The target is a bacterial MarR family transcriptional regulator.

Target sequence: MKPEKQIAALISRVRSSINRFLIQELKQNGIEGLAPSHGGILFHLFNNEQVTMKQLATAVRRDKSTVTALVDKLVDKGFAHKTVCPEDQRTFYVHLTERGKSFQPVFEQVSERLISRIWQGIDPADQKEVIRILHQIESNFR

Starting binder sequence: MKFNLSEEEAWELLMAVIAVLDEFDFDVLAAKLDSGVRRRSGDPEEARRANEAIDRAVEEYRRSLEQLRDDLFDYLEELD

Predicted complex (target, then binder):
């Protein structure tokens, strides 16, 4: 296969490797049953003491039913809980549990290891060039 | 692996597999199926076991597509 035709497969394989790395690193730190889609939700919850389900949906750019399903998984795993808003009983606030909060350093460490793994063996000048080229490719689809 | 495909057929299949892997949200599928099981089950232990089986099946499906992508890529490299 010609090199210029390899790009879609290489991007797909890199994405798969990143996701597998994240799942394996979380598992090694005692966190199982979470998916990469939970990352954005957890990031928002780590940085905001409480949020509504609607605010979460907006922050991660997903519909409310999708976010509800993902949050319910976090609740089942003991990372989060929901409370009813006193002013609007159809609104739920989402909070991290103490167990959920305790894993913030693990998520930060895993993120740092991911970045280090991505750029392993790649000089800073090449890193900058990779980013520039990826932006150009992205812009070609606008 | 032996696919007995032309270069054009193998490339078209590879692109289709990549499209599924990149655009299909396996995590959301698993989460929605898990939610459905919880709503229908009266036994928490049965629901937990069913949700674990669903999560495993979705992950095995993803891995099978990843393997097919990698095998098609290798097949196309061998044709050159």
């Amino acid at each position: 296969m010609k090199p210029e035709k390899q790009i879609a497969a290489l991007i797909s394989r890199v994405r798969s490797s990143i996701n597998r790395f994240l799942i394996q690193e979380l598992k090694q730190n005692g966190i199982e049953g979470l998916a990469p889609s939970h990352g954005g939700i957890l990031f928002h919850l780590f940085n905001n003491e409480q949020v509504t389900m609607k605010q979460l949906a907006t922050a991660v750019r997903r519909d409310k039913s999708t976010v509800t399903a993902l949050v319910d998984k976090l609740v089942d795993k003991g990372f989060a809980h929901k409370t009813v808003c006193p002013e609007d009983q159809r609104t739920f606030y989402v909070h991290l549990t103490e167990r959920g909060k305790s894993f913030q350093p693990v998520f930060e460490q895993v993120s740092e290891r991911l970045i280090s793994r991505i750029w392993q063996g790649i000089d800073p000048a090449d890193q900058k060039e990779v980013i520039r080229i990826l932006h150009q490719i992205e812009s070609n689809f606008r | 692996m032996k696919f007995n495909l032309s270069e054009e057929e193998a490339w078209e299949l590879l692109m289709a597999v990549i499209a599924v892997l990149d655009e299909f949200d396996f995590d959301v599928l698993a989460a929605k199926l898990d939610s459905g099981v919880r709503r229908r089950s009266g036994d928490p232990e049965e629901a937990r076991r069913a949700n674990e089986a669903i999560d495993r099946a979705v992950e095995e499906y993803r891995r099978s597509l990843e393997q097919l992508r990698d095998d098609l890529f290798d097949y196309l490299e061998e044709l050159d």

Every structure and every effect on binding described here is a computed prediction, not a measurement.

## Trial 1: Position 18

What does I18V, in the binder's first helix, do? It is expected to enhance affinity, and becomes the incumbent. Valine keeps isoleucine's contacts with the target's Ala8, Ala9 and Ser12, while binder Leu14 newly reaches target Ala9 and binder Phe73 reaches target Leu10. The smaller side chain may let the helices sit closer.

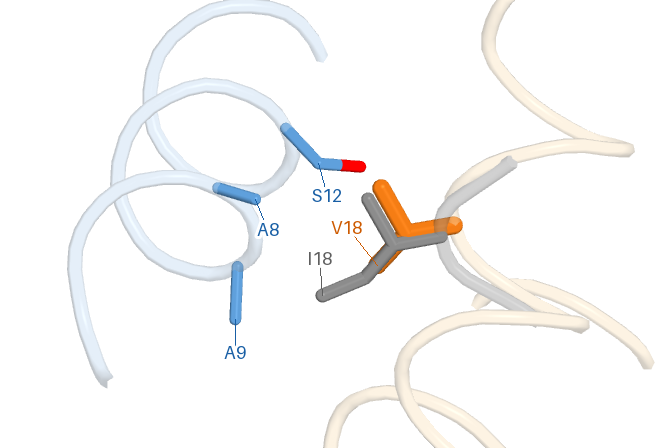
I18V beside target Ala8, Ala9 and Ser12, with the old side chain gray, the new one orange and target residues blue. Here and below, any dashes link polar atoms that lie close in one sampled model; the description keeps to bonds found in a majority of the models.

## Trial 2: Positions 30 and 63

What about A30I in the second helix, with R63L in the third? Predicted affinity falls. Neither original residue steadily touches the target; afterwards, binder Ile30 only grazes target Lys73 and Leu63 finds no partner. The contacts leave the decline unexplained.

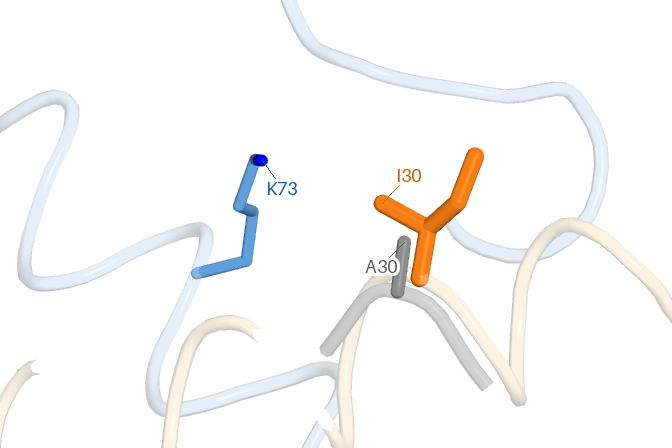
A30I near target Lys73.

## Trial 3: Positions 18 and 28

How does V18M fare alongside V28E? The pair scores below the incumbent. Methionine touches the same target residues as valine, but binder Leu14 and Met15 lose their contacts. In the second helix, Glu28 hydrogen-bonds to target Thr66, yet gives up target Leu70 and lies near the target's negative Asp63. Crowding, repulsion or both may be responsible.

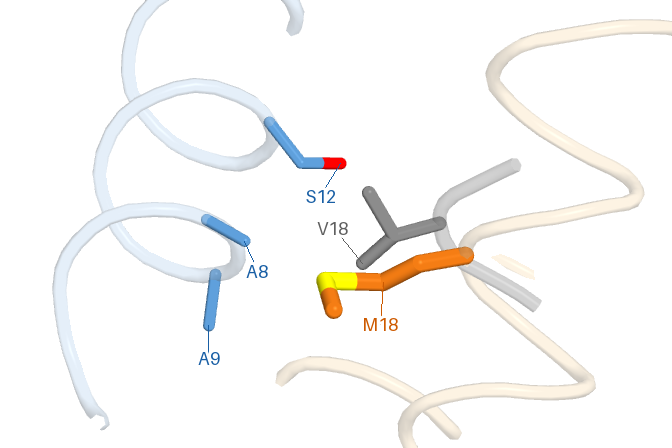
V18M beside target Ala8, Ala9 and Ser12.

## Trial 4: Positions 34 and 35

Suppose D34E and S35Q lengthen two neighbors in the second helix? Predicted affinity rises, and both changes enter the incumbent. Glu34 preserves the salt bridge to target Lys73. Where serine had no steady partner, Gln35 rests against target Ala69 and hydrogen-bonds to target Asp72. That extra reach plausibly helps, though neither change is tested alone.

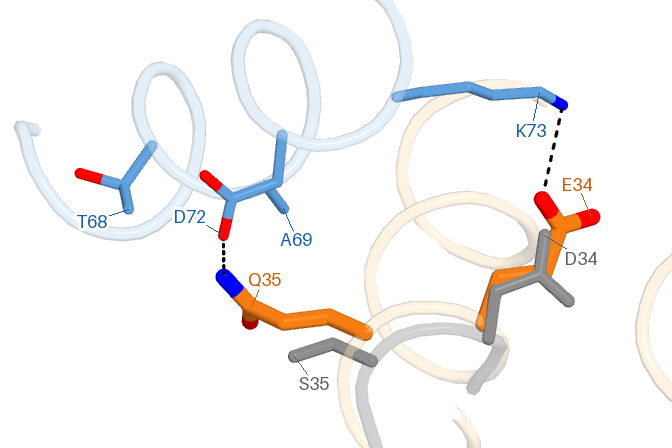
D34E and S35Q with target Thr68, Ala69, Asp72 and Lys73.

## Trial 5: Position 57

Does A57E in the third helix matter? Predicted affinity is essentially unchanged, so the incumbent stays. Neither alanine nor glutamate makes lasting contact with the target, leaving the added charge little to act on.

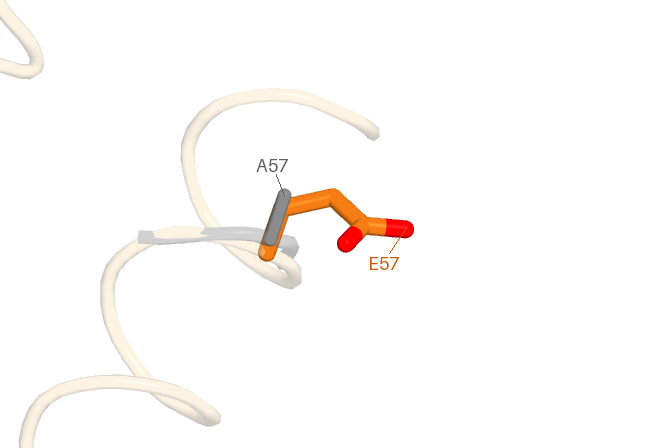
A57E, with no target residue close enough to draw.

## Trial 6: Positions 34 and 35

What follows from E34K with Q35N? Predicted affinity is far lower. No reliable bound arrangement emerges, so the new contacts are unknown. Lysine would put a positive charge where glutamate paired with target Lys73, and the shorter asparagine may struggle to reach target Ala69 and Asp72 as glutamine did.

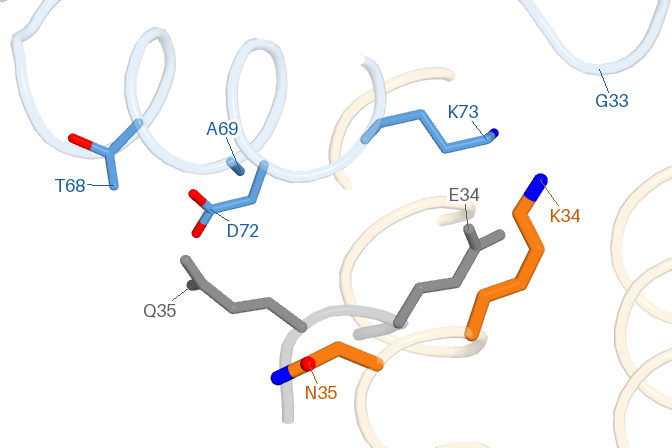
E34K and Q35N with target Ala69, Asp72 and Lys73.

## Trial 7: Position 27

What happens with D27F, at the start of the second helix? It is predicted to impair binding severely, and the binder cannot be placed with confidence. Asp27 lies against target Ala35 and Ser37, hydrogen-bonding to both the side chain and backbone of that serine. A phenyl ring cannot make those bonds and may also be too bulky.

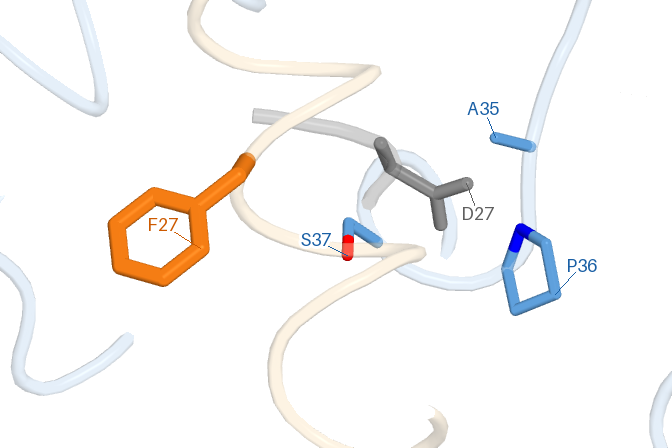
D27F, laid onto the earlier design's pose, with target Ala35, Pro36 and Ser37.

## Trial 8: Positions 31 and 34

Where do A31V and E34R lead? Predicted affinity falls sharply. Binder Ala31 touches target Ala69 and Leu70, whereas valine keeps only Ala69. Arg34 replaces the salt bridge to target Lys73 with a meeting of like charges, and binder Asp25 and Asp27 lose contacts with target Ser37. Both positive replacements at 34 suggest that an acid belongs there, though each comes with another change.

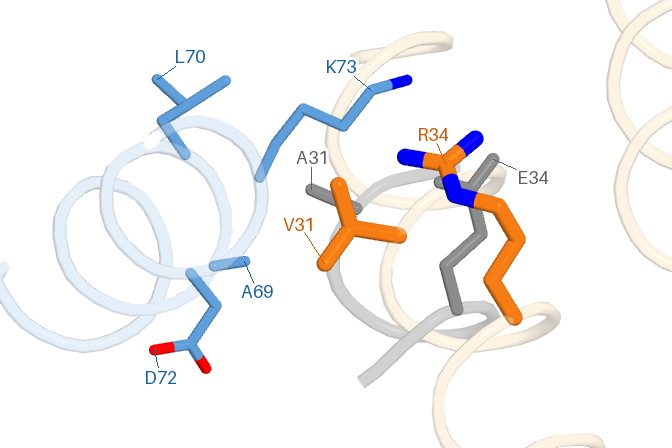
A31V and E34R with target Ala69, Leu70, Asp72 and Lys73.

## Trial 9: Positions 25 and 27

What if D25L and D27T replace two acids around the first loop? The variant scores far below the incumbent. Leu25 forfeits aspartate's salt bridge to target Arg62 and hydrogen bond to target Ser37. Thr27 still touches target Ala35 and Ser37, but without hydrogen bonds. Binder Glu23 and Phe24 gain contacts while Asp22 and Val28 lose some; apparently the new packing cannot replace the polar network.

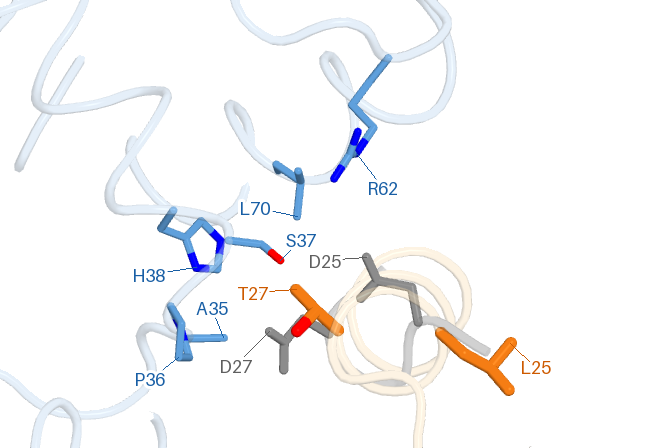
D25L and D27T with target Ala35, Pro36, Ser37 and Arg62.

## Trial 10: Positions 35 and 38

And Q35N together with R38Y, both in the second helix? They are expected to reduce affinity greatly. Asn35 merely brushes target Asp72, losing glutamine's hydrogen bond and its contact with target Ala69. Tyr38 has no steady partner, whereas arginine lay against target Asp72 and formed a salt bridge with Asp76. This acidic patch seems to favor long hydrogen-bond donors.

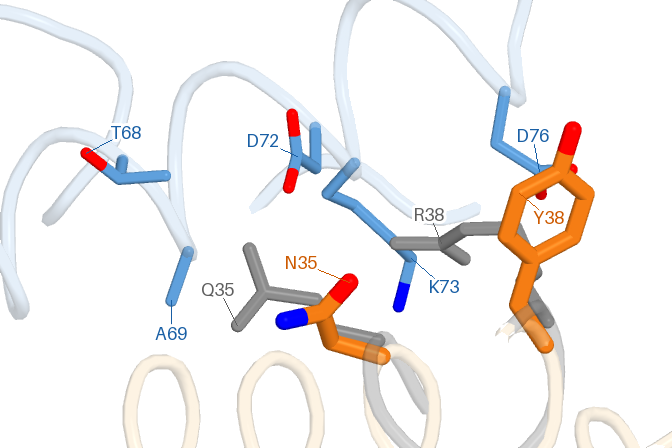
Q35N and R38Y with target Ala69, Asp72 and Asp76.

## Trial 11: Positions 76 and 77

What do L76S and E77R do near the binder's C-terminus? Predicted affinity holds about level, and neither is kept. Serine, like leucine, touches target Met1 and bonds to it backbone to backbone, which needs no particular side chain. Position 77 only skims target Met1 and Gln6 with either charge.

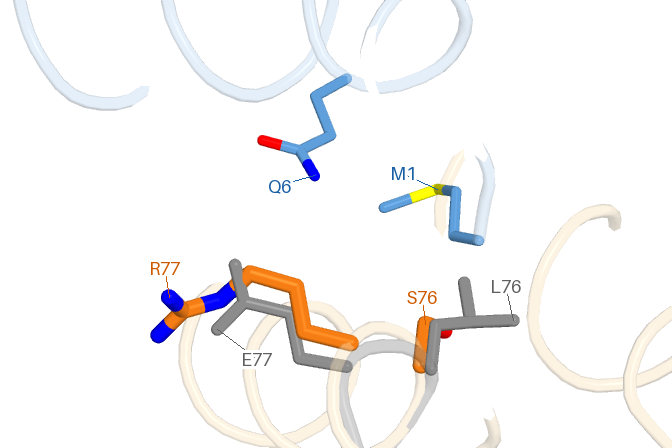
L76S and E77R with target Met1 and Gln6.

## Trial 12: Positions 18 and 73

How does the binder respond to V18I with F73Q? Predicted affinity is lower. In the third helix, Phe73 spans target Met1, Gln6, Ala9, Leu10 and Arg13; glutamine retains only Ala9. Ile18 adds a contact with target Ala8, but binder Leu14 loses target Ala9. Removing the ring probably costs packing, although undoing the first trial's change may contribute too.

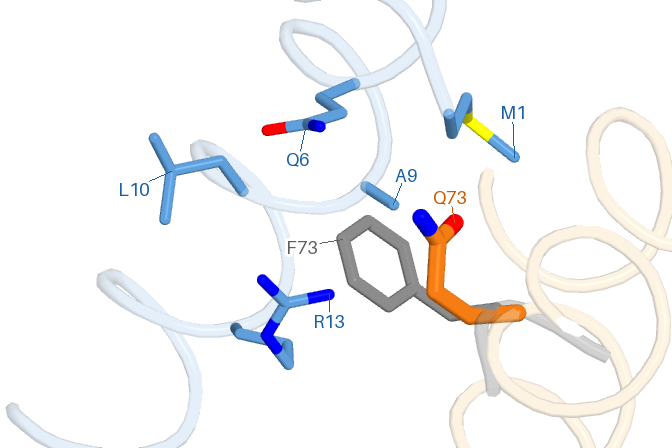
F73Q with target Met1, Gln6, Ala9, Leu10 and Arg13.

## Trial 13: Positions 66 and 69

What comes of E66N and R69L in the third helix? Predicted affinity drops steeply. Asn66 keeps glutamate's hydrogen bond to target Ser16. Leu69 still touches target Arg13, but cannot reproduce arginine's hydrogen bonds to target Ser12 and Ser16. Their loss is a likely cause, though the charge removed at 66 could also matter.

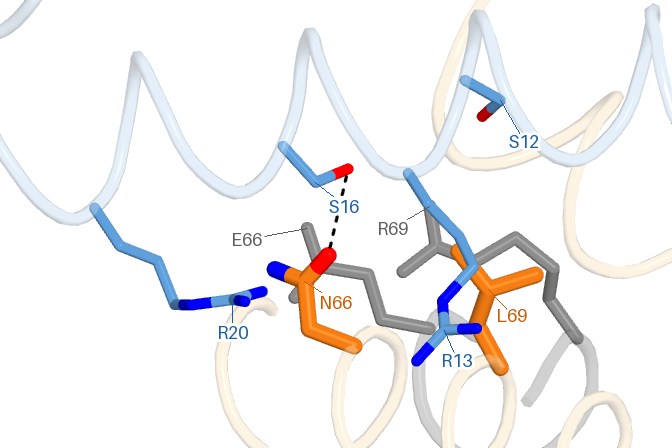
E66N and R69L with target Ser12, Arg13, Ser16 and Arg20.

## Trial 14: Positions 22 and 77

What if D22A in the first helix accompanies E77Q in the third? The pair is predicted to improve binding and becomes the incumbent. Ala22 gives up aspartate's salt bridge and scarcely meets target Arg15, while Gln77 remains as marginal to target Met1 and Gln6 as glutamate was. These contacts do not explain the gain, but they suggest that this bridge is dispensable.

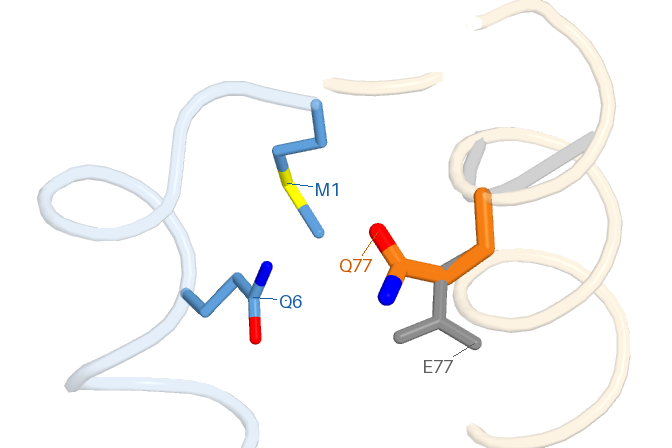
E77Q with target Met1 and Gln6.

## Trial 15: Position 69

What does R69P do by itself? It scores far below the incumbent, with no dependable model of the complex. Like leucine, proline cannot supply arginine's hydrogen bonds to target Ser12 and Ser16. It also tends to disrupt helices, so the fold may suffer too.

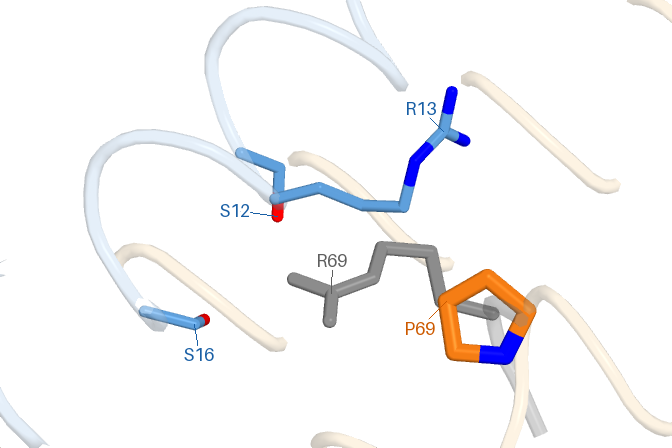
R69P with target Ser12, Arg13 and Ser16.

## Trial 16: Positions 11 and 53

How do W11Y and A53E compare with the incumbent? Predicted affinity is much the same, and the incumbent stands. In the first helix, tyrosine rests against target Met1 and Lys5 as tryptophan does, so either ring seems adequate. Position 53, in the third helix, stays clear of the target.

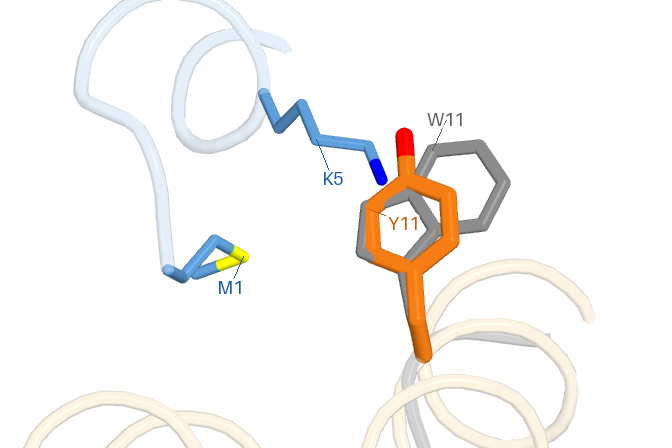
W11Y with target Met1 and Lys5.

## What this target wants

So which design comes out on top? The one from trial 14, carrying I18V, D22A, D34E, S35Q and E77Q, has a confidently modelled interface and a predicted affinity far above that of the start.

Its sequence: MKFNLSEEEAWELLMAVVAVLAEFDFDVLAAKLEQGVRRRSGDPEEARRANEAIDRAVEEYRRSLEQLRDDLFDYLQELD

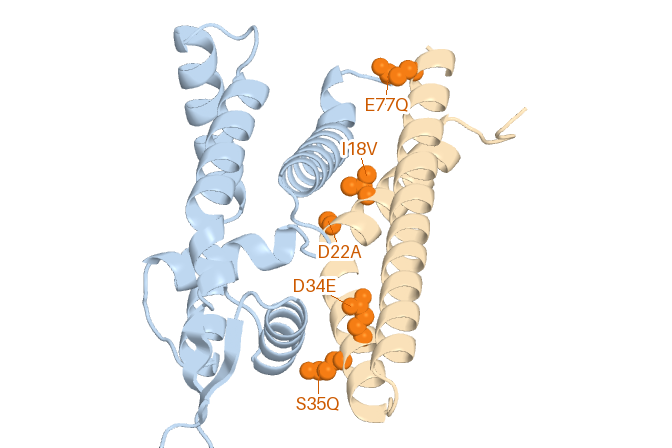
The final complex, target pale blue and binder pale orange, with side chains that differ from the start as orange spheres.

Along the target's N-terminal helix, the predictions favor a compact valine at binder position 18, a broad aromatic ring at 73, and arginine at 69 to hydrogen-bond with target Ser12 and Ser16.

Around the binder's second helix, they favor complementary polar groups: aspartates at 25 and 27 for target Arg62 and Ser37, an acid at 34 for target Lys73, and glutamine at 35 and arginine at 38 for target Asp72 and Asp76. Small nonpolar residues at 28 and 31 appear to suit target Leu70. Since most changes come in pairs, many of these preferences remain inferences.

Binder positions 53, 57, 76 and 77 look tolerant, and 11 accepts either ring tried. The predictions argue against extra bulk at 18, a positive charge at 34, a shorter amide at 35, proline at 69, and nonpolar replacements for the hydrogen-bonding side chains at 25, 27 and 69.